# Designing a minibinder against an archaeal AsnC/Lrp ligand-binding domain

The target is an archaeal protein containing the ligand-binding domain of an AsnC/Lrp transcription regulator.

Target sequence: MEEMGTIRGYTIREGGVGLTALIRIKVSPGAEIGTFAGEVTGWEGVEILYEVSGEADLIALVHVDDTMALRALLDRMWMAAPTEIASTTTELVLEQY

The binder is a helical protein of 78 residues.

Starting design: DRERLRREFEEMLETGTRTVERLARESGESIETVEARQAERARRSSGMAAFRFDIAKENPGASIEDLVEFFVDRYLAQ

This is the structural model for those sequences.
């Protein structure tokens, strides 16, 4: 009971049911990605961008309202780094423990 | 909704414009040459990026506000 709320019913999952996704990004060999990373981390919906080792080079954790917003975010990434991004693979997060 | 779509497309137009300017500066090519290359690249993808270049090409000289409305109308008509 927190006063404020009182309310247990105040706990909708933050803003309704949106989508959470991991966008795995492969970067072209030799491409400079600092500018892209700096821009993307300021975009609405992008929680964090990781540089990783393995099959992908970057992974973005994103939260968007629906599939149209997810598509728009993906398209914006490609518009921002058309020569630096080689490919993307998107995985929807089904559950978080 | 229509207002969210306007915002998303406006962000894409601004992002695309900034990228074309950056690529032109880095390569030494004219804005026109880079824009043509990016438009061709965008046409091979499906999505809002392709609409951005198509709408701009079809409406040379149009204001950003007009381009946004043209895009929204076309996108919602699909």
């Amino acid at each position: 009971m927190e006063e404020m709320g009182t309310i247990r019913g105040y706990t909708i999952r933050e803003g309704g049911v949106g989508l959470t996704a991991l966008i795995r990004i492969k970067v072209s060999p030799g491409a400079e990605i600092g500018t892209f990373a700096g821009e993307v981390t300021g975009w609405e919906g992008v929680e964090i961008l990781y540089e990783v080792s393995g099959e992908a080079d970057l992974i973005a954790l994103v939260h968007v309202d629906d599939t149209m917003a997810l598509r728009a975010l993906l398209d914006r990434m490609w518009m921002a780094a058309p020569t630096e991004i080689a490919s993307t693979t998107t995985e929807l997060v089904l559950e978080q423990y | 909704d229509r207002e969210r779509l306007r915002r998303e497309f406006e962000e894409m137009l601004e992002t695309g414009t900034r990228t074309v300017e950056r690529l032109a500066r880095e390569s030494g090519e004219s804005i026109e040459t880079v824009e043509a290359r990016q438009a061709e690249r965008a046409r091979r993808s499906s999505g809002m990026a392709a609409f951005r270049f198509d709408i701009a090409k079809e409406n040379p000289g149009a204001s950003i506000e007009d381009l946004v409305e043209f895009f929204v109308d076309r996108y919602l008509a699909q």

The site centres on the target helix running from M68 to A80 and the loop after it, P82 to E84, with target E39, W43, D65 and D66 nearby. Every structure and effect described here comes from computational prediction, not measurement. All substitutions are in the binder.

## Round 1: R4N/E11Y/A49I

R4N/E11Y/A49I is predicted to weaken binding, and the variant has no reliable docked position. In the starting design, binder R4 forms salt bridges with target D65 and D66, binder E11 pairs with target R76, and binder A49 grazes target D75 and M79. Two charges go and bulk is added, so the cause cannot be singled out.

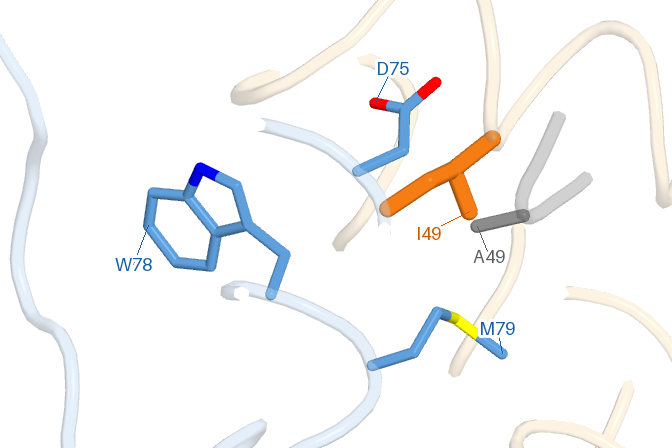
A49I near target D75, W78 and M79, with the old side chain gray, the new one orange and target residues blue. Dashes in these pictures mark polar contacts in a single prediction; some don't hold up in repeat predictions, and the text doesn't count them.

## Round 2: R4N/R7Y/T15A

Predicted affinity falls with R4N/R7Y/T15A, again without a dependable pose. Binder R7 only brushes target E44, but binder T15 hydrogen-bonds to target R76 and lies against M79 and A80. Alanine lacks that hydroxyl and fills less space, which may compound the loss of binder R4.

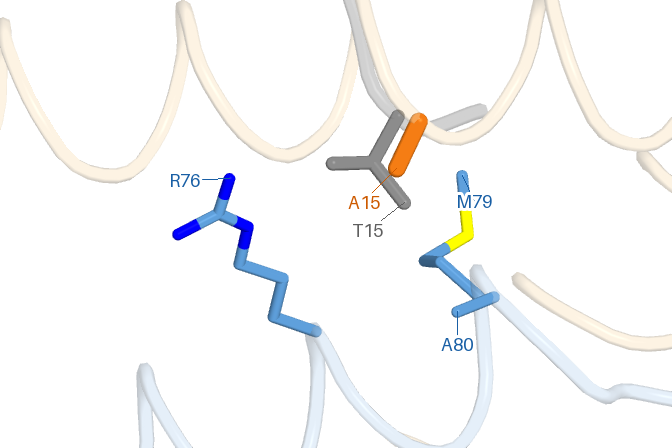
T15A overlaid on the earlier pose, beside target R76, M79 and A80.

## Round 3: R4K/E8D/E11L

R4K/E8D/E11L is expected to reduce affinity, and its placement is uncertain. Lysine keeps the charge at binder position 4, but aspartate shortens the side chain resting on target A72, and leucine cannot form a salt bridge with target R76. Any of the three could be responsible.

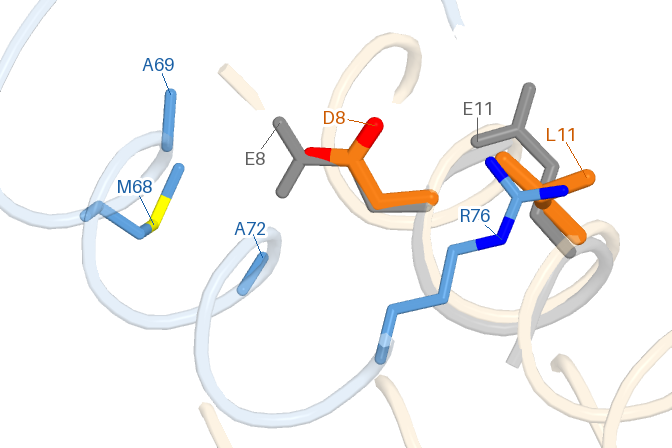
E8D/E11L superimposed on the earlier pose, with target M68, A69, A72 and R76.

## Round 4: M48S

M48S alone is predicted to weaken binding. Binder M48 lies across target A72 and D75, and its backbone hydrogen-bonds to D75. Serine retains that backbone, so the loss of a well-defined pose probably reflects the missing nonpolar side chain.

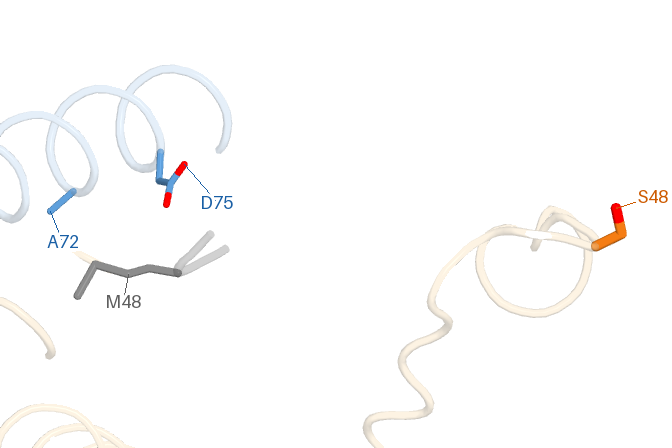
M48S placed on the earlier pose, next to target A72 and D75.

## Round 5: E8V/M48K/A49Y

With E8V/M48K/A49Y, predicted affinity falls and no convincing complex forms. The substitutions alter both binder side chains that cover target A72 and put a large ring near target D75 and M79. Lost packing and crowding are both plausible causes.

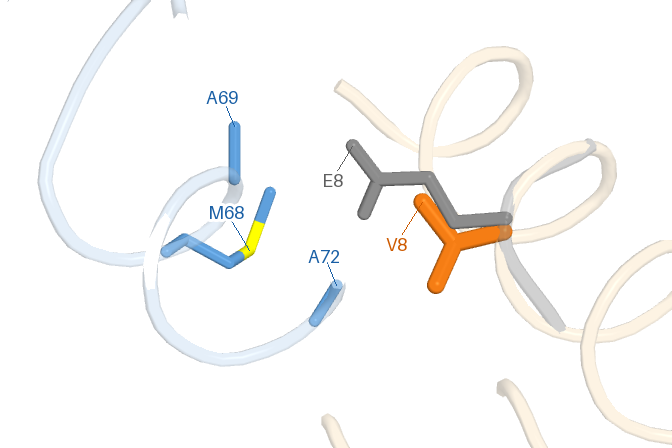
E8V overlaid on the earlier pose, facing target M68, A69 and A72.

## Round 6: R41L

R41L is expected to reduce affinity and leaves the docking unresolved. Binder R41 makes only glancing contact with target P82 and T83, too little to explain the result. The starting design remains the best so far.

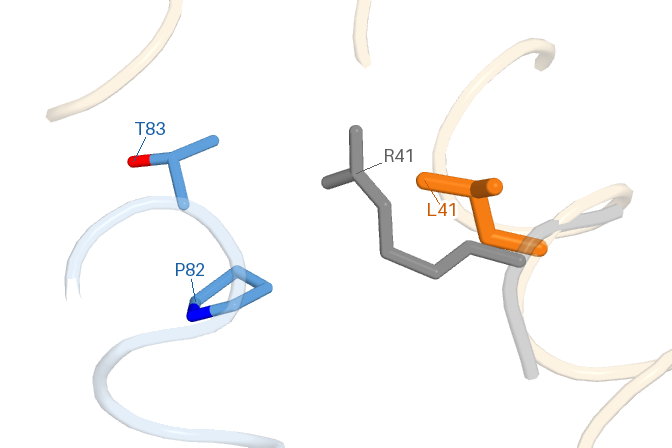
R41L superimposed on the earlier pose, near target P82 and T83.

## Round 7: S45V

S45V is predicted to strengthen binding and is carried forward. Binder S45 has no consistent partner, whereas valine sits against target W78, its branched nonpolar side chain likely suiting the broad indole ring. Binder R41 now also reaches that tryptophan, and binder L5 meets target M68.

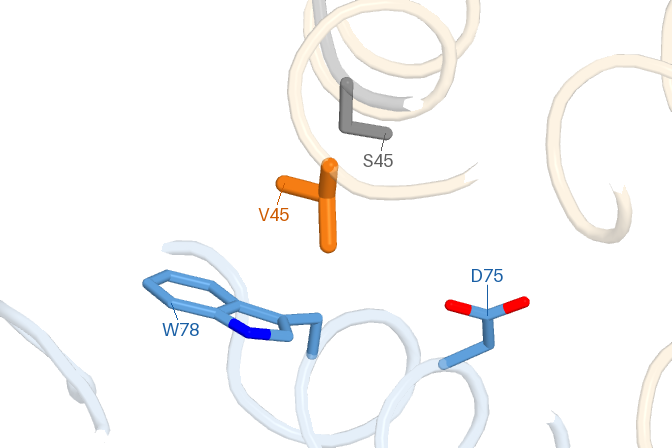
S45V beside target D75 and W78.

## Round 8: E11W

Predicted affinity falls sharply with E11W, and the binder no longer docks reliably. Binder E11 rests against target R76 and pairs with its charge. Tryptophan is neutral and much larger, so it may fit this polar spot poorly.

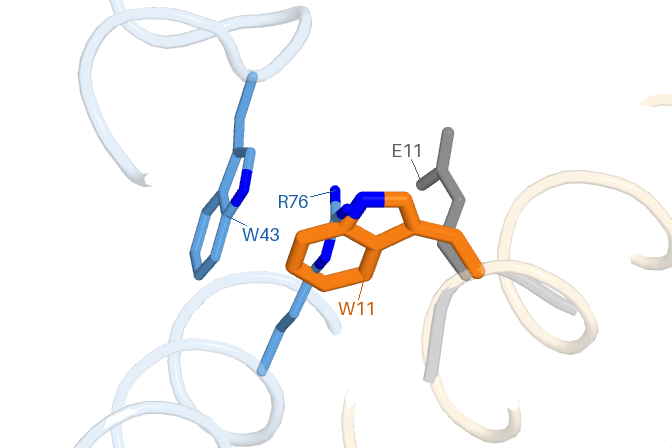
E11W placed on the earlier pose, near target W43 and R76.

## Round 9: L5F

L5F is expected to reduce affinity. Leucine and phenylalanine both touch target M68, so the contacts offer no clear explanation, though the larger ring evidently finds no additional partner.

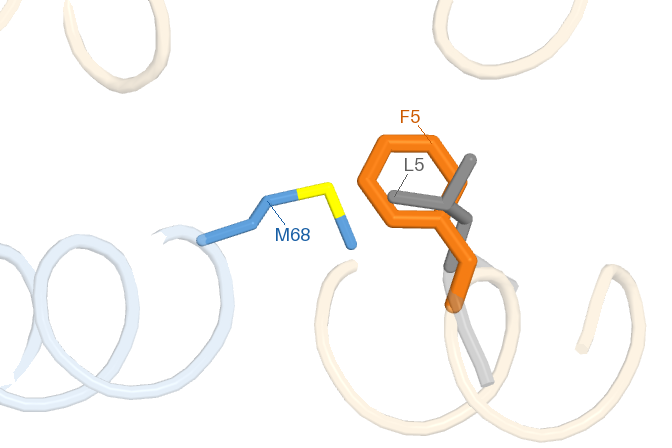
L5F against target M68.

## Round 10: Q38L

Q38L is predicted to strengthen binding greatly and joins S45V in the best design so far. Both glutamine and leucine contact target P82, while binder A49 loses its packing against target D75. With no new partner, the gain probably comes from a better chemical match: leucine covers the nonpolar proline ring without burying a polar amide.

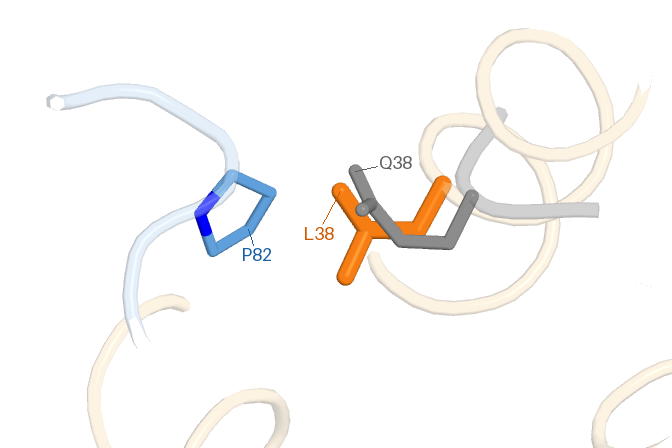
Q38L against target P82.

## Round 11: A49R

A49R is expected to reduce affinity substantially. Binder A49 now nestles against target W78, whereas arginine only skims target D75 and M79. Binder E8 gains target A69, but binder R41 and A42 lose target W78 and binder M48 loses target A72. The long side chain appears to pry apart a close fit.

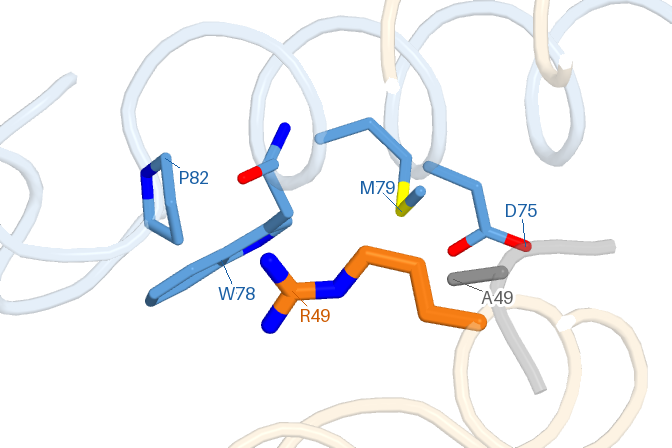
A49R among target D75, W78, M79 and P82.

## Round 12: T15I/S46A/G47P

Predicted affinity rises with T15I/S46A/G47P, and all three are kept. Binder I15 gives up threonine's hydrogen bond to target R76 but still lies against target R76, M79 and A80, and adds W43. Binder positions 46 and 47 previously just grazed target D75; now alanine meets target D75 and W78, and proline meets target R71.

Binder E8 takes over the salt bridge to target R76 from binder E11, while binder T19 loses a hydrogen bond to the backbone of target A80. Broader nonpolar contact may outweigh the lost bonds, but no single substitution can be credited.

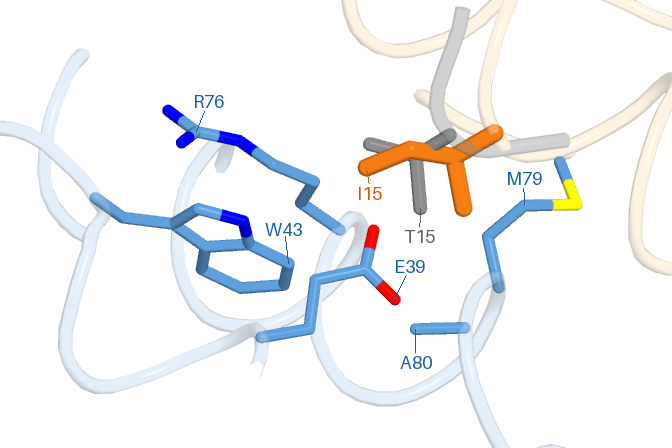
T15I with target E39, W43, R76, M79 and A80.

## Round 13: M12I

M12I leaves predicted affinity essentially unchanged and is not adopted. Binder M12 packs against target D75, R76 and M79, while isoleucine touches these and A72 only lightly. Binder R41 also loses target P82. The looser contact seems to be tolerated.

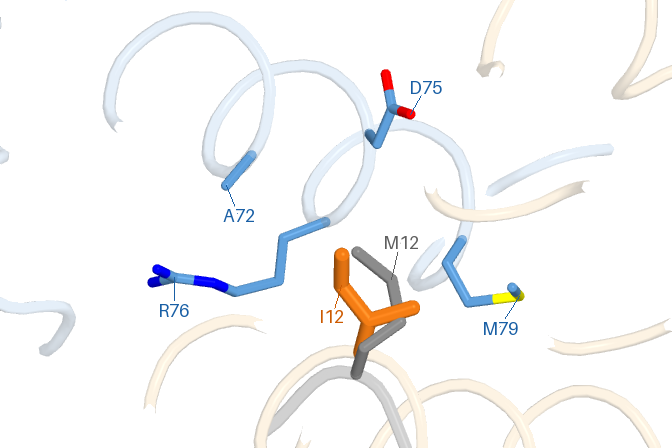
M12I facing target A72, D75, R76 and M79.

## Round 14: R18E

R18E is predicted to weaken binding. Binder R18 forms a salt bridge with target E39, whereas glutamate finds no stable partner, and binder R41 slips off target P82. Reversing the charge beside an acidic target residue is the likely cost.

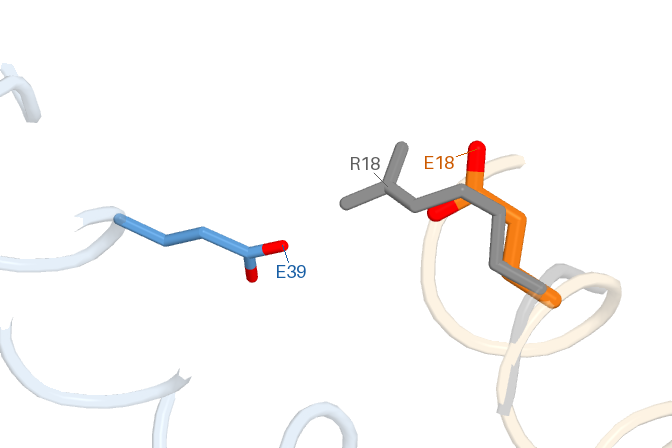
R18E near target E39.

## Round 15: E8N/I15E/F53L

Predicted affinity falls steeply with E8N/I15E/F53L. Binder N8 stays on target A72 but lacks the salt bridge to target R76, which binder E15 and E11 now supply. However, binder E15 loses target M79 and approaches the like charge of target E39. Binder L53 still touches target M79, with a smaller side chain than phenylalanine. Thinner coverage of that methionine may contribute, though the effects are not separated.

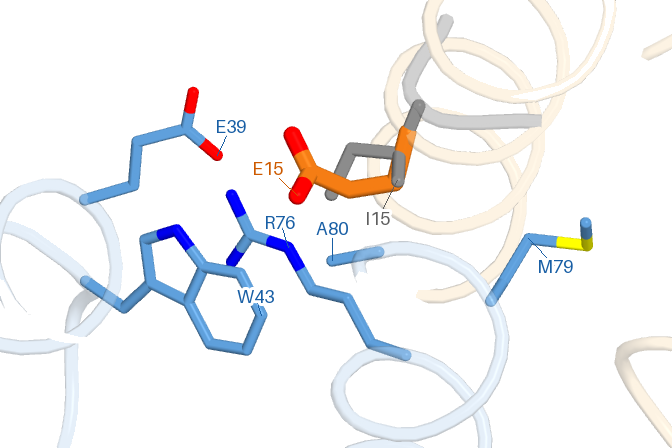
I15E among target E39, W43, R76, M79 and A80.

## Round 16: R22H

R22H is expected to reduce affinity markedly. Binder R22 forms a salt bridge with target E84, while the shorter, mostly neutral histidine holds no lasting contact. Binder E11, I15 and L23 also lose packing against target R76, W43 and T83, respectively, suggesting that this ion pair helps seat the whole first helix.

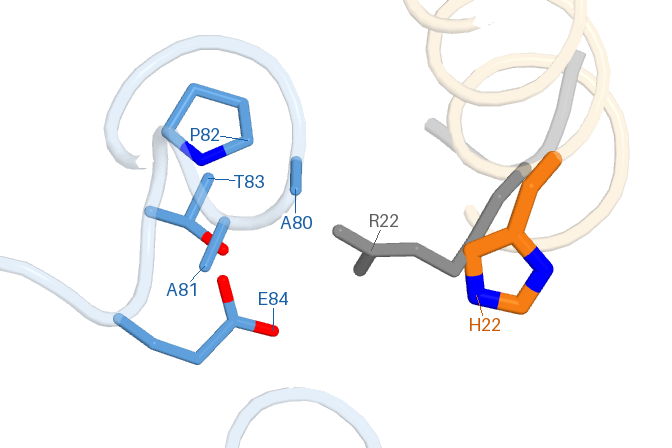
R22H beside target A80, A81, P82, T83 and E84.

## Round 17: L23Y/R41E/Y75F

L23Y/R41E/Y75F is predicted to weaken binding. Where binder L23 touches only target T83, tyrosine spans target P82 to E84 and adds hydrogen bonds. Binder position 75 stays on target M68 with either ring. Binder R41, by now salt-bridged to target E2 and hydrogen-bonded to the backbone of target P82, loses both interactions as glutamate and retains only target W78. That loss may outweigh the tyrosine's new contacts.

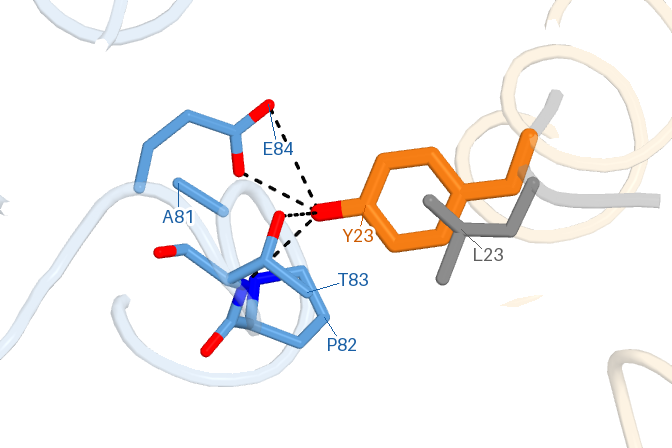
L23Y alongside target A81, P82, T83 and E84.

## Round 18: E8N/M12I/I15E

Predicted affinity holds about level with E8N/M12I/I15E, which is not carried forward. Binder N8 again loses the salt bridge to target R76, and binder E15 and E11 replace it. Binder I12 packs against target A72 and R76. Binder E15 remains near target E39, but this time keeps target M79 and loses W43.

E8N/I15E is therefore tolerable in this setting. The contrast with round 15 suggests that F53L is costly there, although M12I could be compensating here.

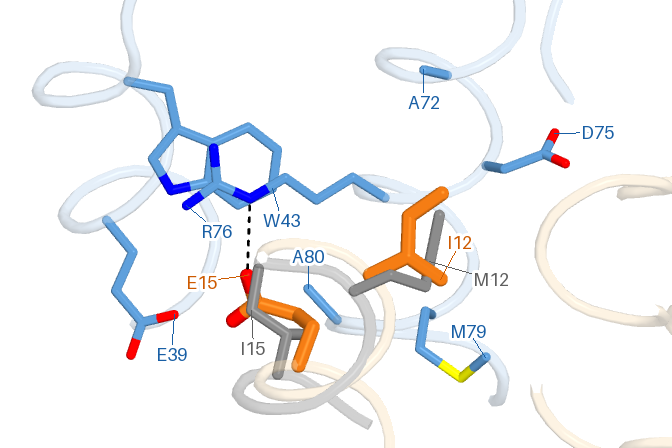
M12I/I15E with target E39, W43, A72, D75, R76, M79 and A80.

## The resulting design

The best design overall comes from round 12 and carries T15I/Q38L/S45V/S46A/G47P. Its interface is modelled with confidence, and it is predicted to bind far more strongly than the starting design.

Final sequence: DRERLRREFEEMLEIGTRTVERLARESGESIETVEARLAERARRVAPMAAFRFDIAKENPGASIEDLVEFFVDRYLAQ

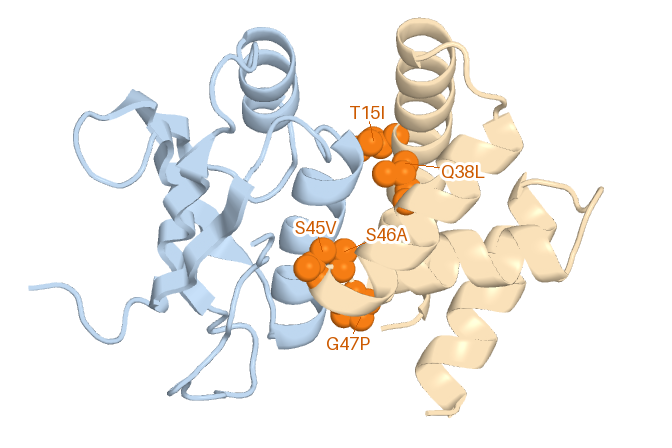
The final complex, with the target pale blue, the binder pale orange and the side chains that differ from the start as orange spheres.

## What this target wants from a binder

The predictions favor compact nonpolar side chains around target W78 and P82. Leucine at binder position 38 and valine at 45 are the individually supported gains, and I15, A46 and P47 are favored as a set. Binder position 49 does best kept small, and position 48 prefers methionine to serine over target A72 and D75. Retaining binder F53 on target M79 is prudent, although that evidence is indirect.

Around this core, the predictions favor arginine at binder positions 22 and 18, opposite target E84 and E39, and at 41, beside target E2 and P82. Binder R4 pairs with target D65 and D66 but is never tested alone. Target R76 has an acidic partner throughout the best designs, though the binder position supplying it can vary, and binder position 12 accepts methionine or isoleucine.

The predictions argue against removing or reversing the rim's positive charges, placing large aromatic rings at binder positions 5 or 11, and crowding position 49.